Scientist: The target is a bacterial flavin-nucleotide-binding protein.

Target sequence: MDQYHPKRKRNEIISEGEKTALLKAGNHVTIALCDNNIPYIVTMSYGLDAECNVLYFHCANKGDKLDFIRKNANACATLIKDNGYLETRCDHDYESLVIRGAMCIVDELAEKKHGLQIILNHLEKDPQPIFDRNIKDDHSYDGVTIIKMSIDSSIGKKYMG

Starting minibinder: MNRFQRRILRAMASEPGGDTPALRQFNRVARRAARRMEERVAAGGDLEEIEFRLRLFASNHFSSVAKLLGMTPEELDEELSR

This is the structural model for those sequences.
Amino acid sequence: MDQYHPKRKRNEIISEGEKTALLKAGNHVTIALCDNNIPYIVTMSYGLDAECNVLYFHCANKGDKLDFIRKNANACATLIKDNGYLETRCDHDYESLVIRGAMCIVDELAEKKHGLQIILNHLEKDPQPIFDRNIKDDHSYDGVTIIKMSIDSSIGKKYMG
Amino acid sequence: MNRFQRRILRAMASEPGGDTPALRQFNRVARRAARRMEERVAAGGDLEEIEFRLRLFASNHFSSVAKLLGMTPEELDEELSR
């Protein structure tokens, strides 16, 4: 599948390092899913596993998103960093990232532990108290739904107002 | 680390030709991951944790890793199932 390329005028394709920086600084993405040509969109907080190039998400054990993921793993996600409307110029200063990859529900306990750790480390200044409050033993993970999305390809652009 | 795991790590560390922007991006990610795993091995890191991370990388990027190894997806699935 070919990558989507941003418009050339006033936009700049960002580097791999800039993409990683956007993902490290961000905390949520909007994800498009599709089953039998029926689209579904959801916004979720994530943790970035930069080494494995994967996003991890935590969600409730039920919901339409899980049904869509089970039927079609193909997903597209976007992240926007809005730097603000440029008053007097009728312009916006922003950075964006479009990610394509596969989503699946994590079943293996070892990966559930890993994924939750990635999410909490990404979102929390101090993840240990959150861990201690919610996780007592391996059975605590029975109530935890972890989803992952591989980052198979991406394209980012920066609006140079 | 077993022989197949070492083969994966060597393939990730190499610089194969990239026919598409997606494959070139994957190859850069793979090389970075391999370097970091090798650094952790050299620093005396937890080998079981490093092997777990390598398995996750291969499963999360299955088609690309198969291509790096010159294997079909079926062949890679067979090897990872051993």

Colleague: The structures and effects on binding are all predictions, presumably reasonable guesses, and none is a measurement.

Scientist: What does K67R do in the binder's fourth helix?

Colleague: K67 has no lasting contact with the target, and the replacement is computed to be neutral. Arginine keeps the charge and also finds no partner, so the starting sequence remains the working design.

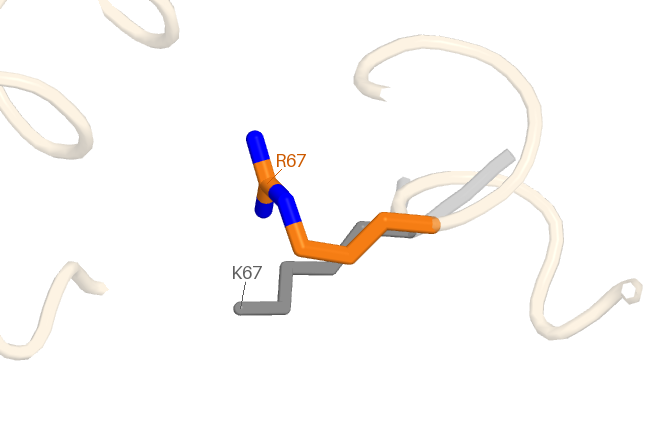
K67R has no target residue near enough to draw; close-ups show old side chains in gray, new ones in orange and target residues in blue. In every panel, a dashed line is a polar contact in that particular model; the description keeps to bonds found in a majority of the models.

Scientist: And R55K, in the third helix?

Colleague: R55 forms a salt bridge with the target's E108. Lysine gives a predicted loss, and the binder can no longer be placed reliably. Positive charge alone seems insufficient: arginine's longer reach and broad hydrogen-bonding tip may matter.

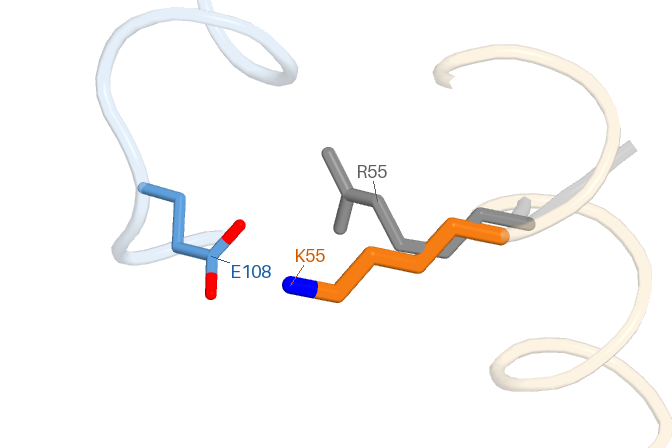
R55K is shown with the target's E108.

Scientist: What about R53H, on the same helix?

Colleague: The binder's R53 makes salt bridges to the target's D49 and E51 and rests against H114. Histidine is disfavored by the calculation, with the binding position uncertain. Shorter and mostly uncharged, it probably cannot serve that acidic pair.

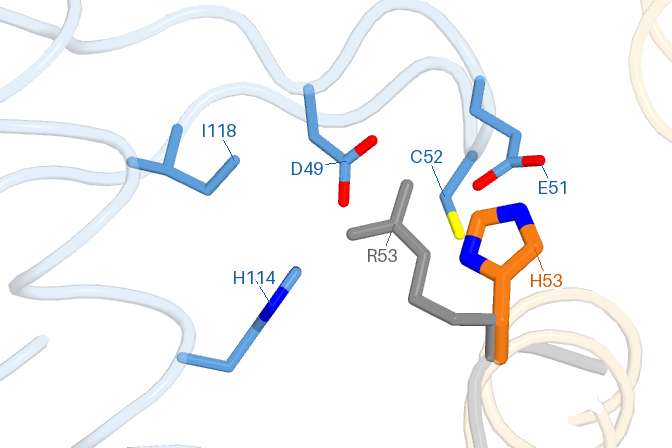
R53H, overlaid on the earlier pose, is shown with the target's D49, E51 and H114.

Scientist: Suppose we take R28H+V29T+R53Y.

Colleague: In the binder's second helix, R28 lies against the target's E16 and V29 against its N53, while the binder's R53 holds the acidic pair. The combination is computed to be unfavorable and yields no dependable pose. Losing arginine 53 again is a plausible cause, though the three effects cannot be separated.

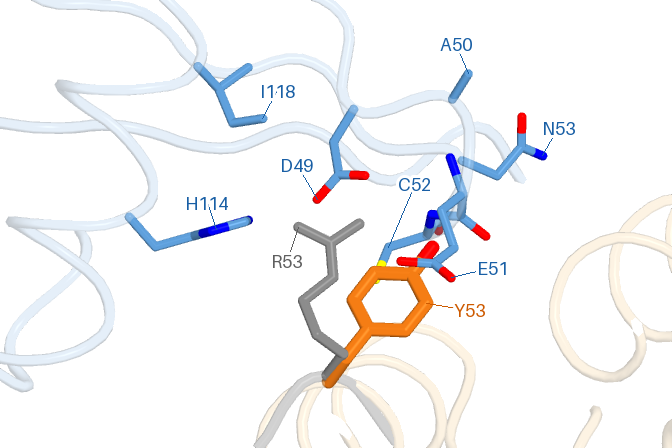
R53Y, overlaid on the earlier pose, is shown with the target's D49, E51 and H114.

Scientist: How does Q25D+V29S+R40Y fare?

Colleague: All three sit in the second helix. Q25 hydrogen-bonds to the target's E16 and S154 backbone, V29 touches its N53, and R40 forms a salt bridge with its E51. This is a predicted loss, with no clear docking arrangement. Aspartate might repel E16 and tyrosine gives up the salt bridge, but neither is tested alone.

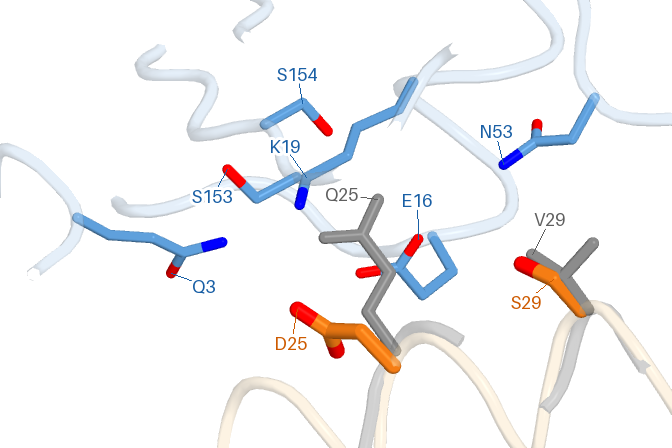
Q25D+V29S, overlaid on the earlier pose, is shown with the target's E16, N53 and S154.

Scientist: And F52I, in the third helix?

Colleague: F52 lies across A110, E111 and H114 on a target helix. The calculation disfavors isoleucine and leaves the pose in doubt. A smaller, branched side chain probably cannot cover that surface as a flat ring does.

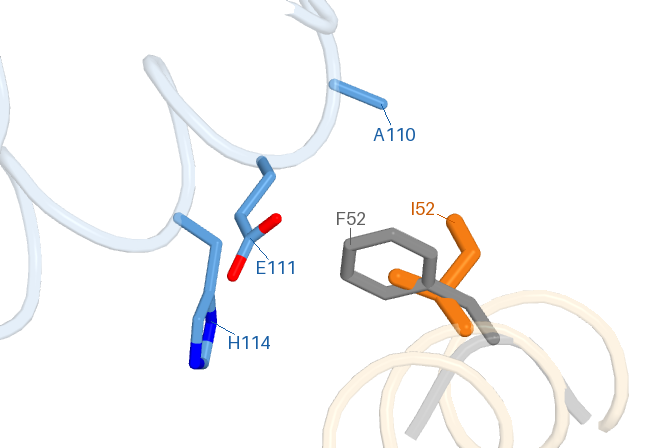
F52I is shown with the target's A110, E111 and H114.

Scientist: What happens with R28Q?

Colleague: R28 leans on the target's E16 without a salt bridge. Glutamine brings a predicted gain, and this becomes the working design. Q28 only grazes E16, and the binder's F52 loses contact with the target's E111, so the contacts do not explain the improvement.

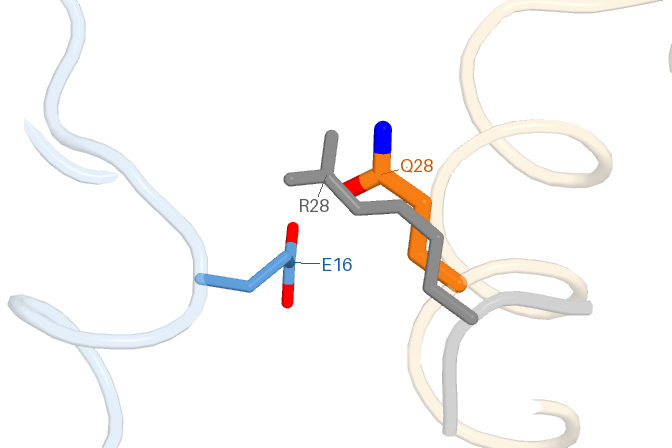
R28Q is shown with the target's E16.

Scientist: From there, what about Q25L+V29T+N60W?

Colleague: Q25 and V29 meet the target's E16, S154 and N53. N60, in the third helix, touches the target's V54 and hydrogen-bonds to its K148. The predicted loss is large, and no trustworthy pose emerges. Leucine cannot make Q25's hydrogen bond and tryptophan may crowd the target's strands, but the blame cannot be divided.

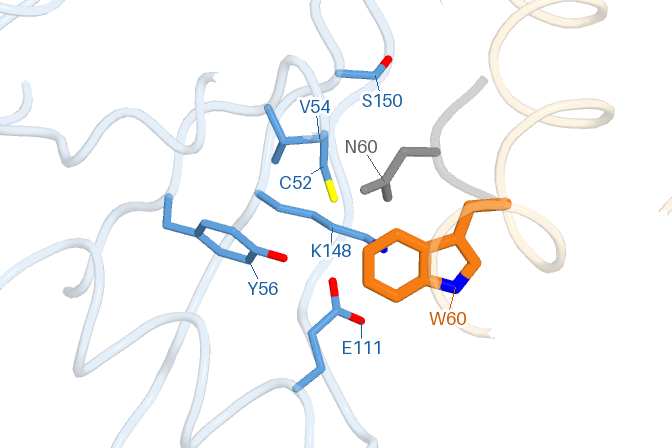
N60W, overlaid on the earlier pose, is shown with the target's V54, Y56 and K148.

Scientist: Does V41I make a difference?

Colleague: V41, in the second helix, makes no persistent target contact. The calculation is essentially indifferent, so the working design stands. Isoleucine adds a little bulk but likewise stays clear of the interface.

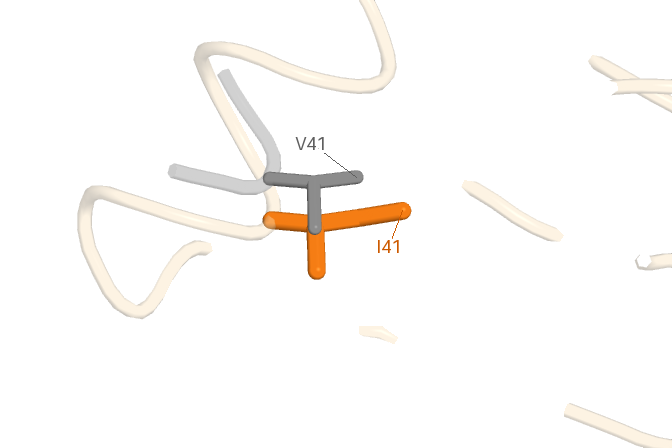
V41I has no target residue near enough to draw.

Scientist: And R55L?

Colleague: R55 still pairs with the target's E108. Leucine is computed to be strongly unfavorable, leaving the binder's placement unresolved. It fares worse than lysine did, which suggests that the charge helps and arginine's shape helps further.

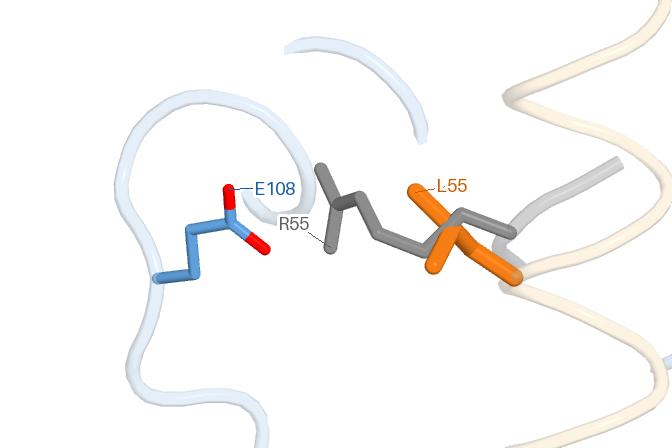
R55L, overlaid on the earlier pose, is shown with the target's E108.

Scientist: What about its neighbor, with L56N?

Colleague: L56 nestles against the target's E111 and H114. Asparagine is heavily disfavored by the calculation, and the pose becomes unreliable. Those target residues are polar, but their carbon surfaces can support hydrophobic packing, which a polar amide probably disrupts.

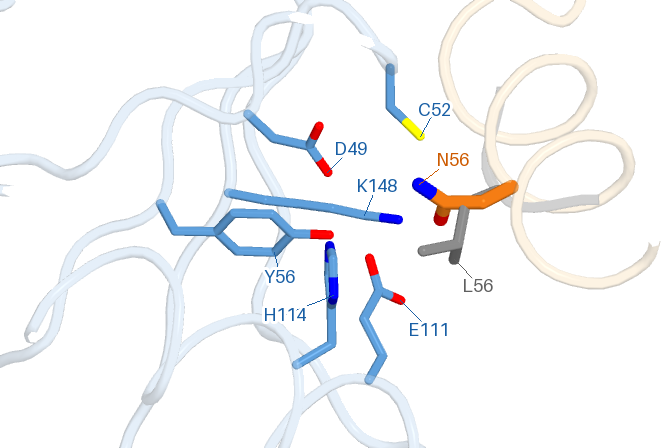
L56N, overlaid on the earlier pose, is shown with the target's Y56, E111 and H114.

Scientist: How about N60S?

Colleague: N60 contacts the target's V54 and K148. Serine is favored by the calculation and enters the working design. It keeps the hydrogen bond to K148 but drops the packing. Elsewhere, the binder's Q25, R36 and F52 gain contact with the target's S153, E51 and E111, respectively, while R53 stops resting on E51 and H114. The smaller side chain may let the helices settle differently.

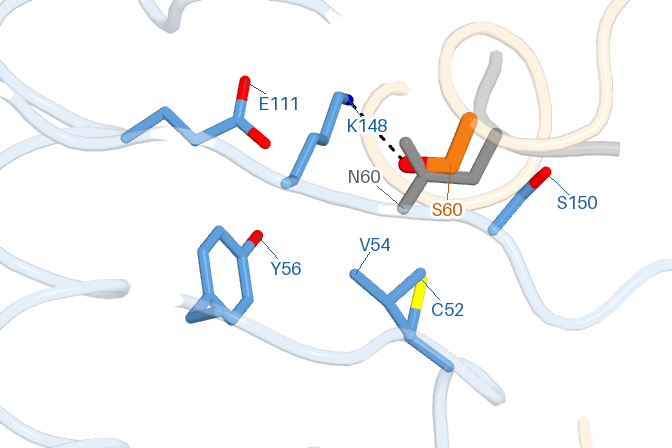
N60S is shown with the target's V54, Y56 and K148.

Scientist: And S59R, next door?

Colleague: In the working design, S59 also hydrogen-bonds to the target's K148. The replacement is computed to be favorable and is kept. R59 has no stable target partner; the binder's R53 regains the target's H114, and R36 slips off E51. These contacts offer no clear explanation, although arginine generally suits a helix better than serine.

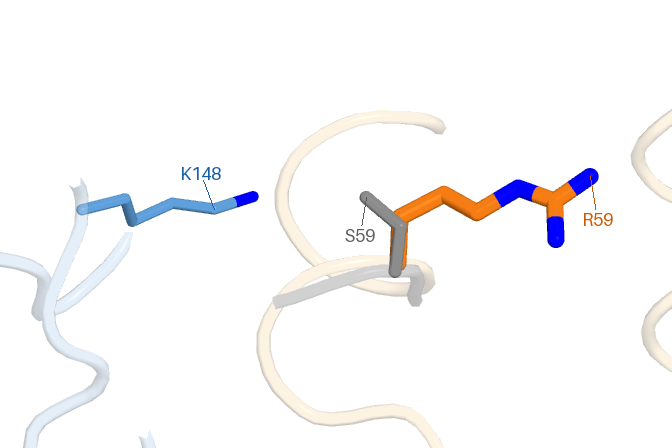
S59R is shown with the target's K148.

Scientist: What does Q28R+V29A+R36S do?

Colleague: Along the second helix, Q28 now rests on the target's E16, V29 touches its N53, and R36 just brushes its E51. Together the replacements give a predicted gain and carry forward. The restored R28 hardly meets E16, A29 retains N53, and S36 sits against E51 and hydrogen-bonds to it. The binder's A33 also gains contact with E51, and its H61 a hydrogen bond to the N53 backbone. Smaller side chains may allow a closer approach, but no single replacement can take the credit.

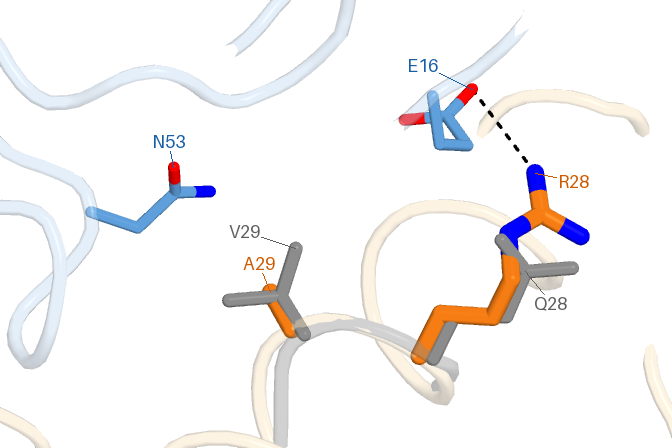
V29A+Q28R is shown with the target's E16 and N53.

Scientist: And F57L, in the third helix?

Colleague: F57 sits against the target's C52. Leucine comes out as a predicted loss and is not kept. It still touches C52, as the binder's R53 now does, and Q25 gains hydrogen bonds to the target's E16 and S154. However, the binder's A29, S36 and R53 lose packing against the target's N53, E51 and H114, respectively. The larger ring may keep both helices seated.

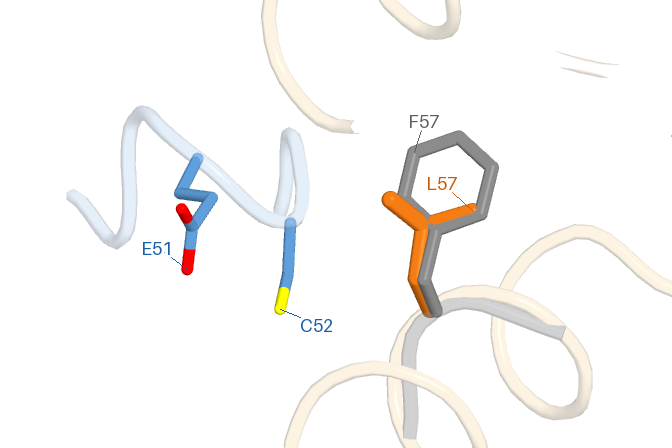
F57L is shown with the target's E51 and C52.

Scientist: Which design is best overall?

Colleague: The one carrying V29A+R36S+S59R+N60S, with arginine back at 28. It shows a large predicted gain over the start, and its interface is modelled with confidence.

Final sequence: MNRFQRRILRAMASEPGGDTPALRQFNRAARRAARSMEERVAAGGDLEEIEFRLRLFARSHFSSVAKLLGMTPEELDEELSR

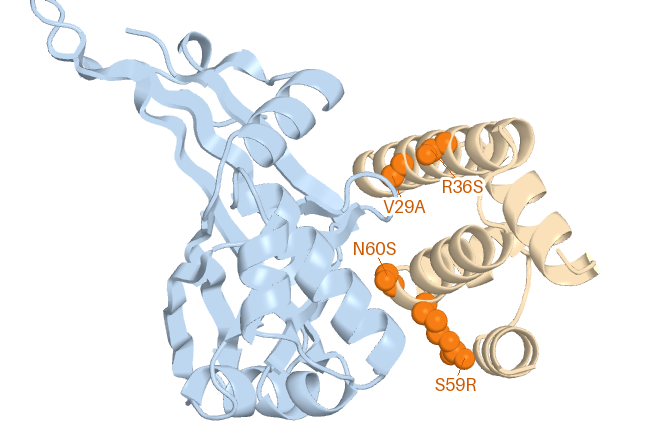
The final complex shows the target in pale blue and the binder in pale orange, with side chains that differ from the start as orange spheres.

Scientist: So what does this target want from a binder?

Colleague: The predictions favor arginines facing its acidic residues: the binder's R53 for D49 and E51, with R40 also pairing with E51. They favor arginine at 55 too, although its salt bridge to E108 is not evident in the final model. They also favor hydrophobic side chains on the third helix, with F52 and L56 against the target helix bearing H114, and F57 against the target's C52.

Small residues appear to suit the rest: the binder's A29, A33 and S36 along the target's E51 to N53 stretch, and S60 hydrogen-bonding to its K148. The binder's Q25 and H61 add hydrogen bonds to the target's backbone. The calculation argues against giving up the arginines at 53 and 55, shrinking the rings at 52 and 57, or making 56 polar. Bulk at 60 is suspect too, though tried only in combination.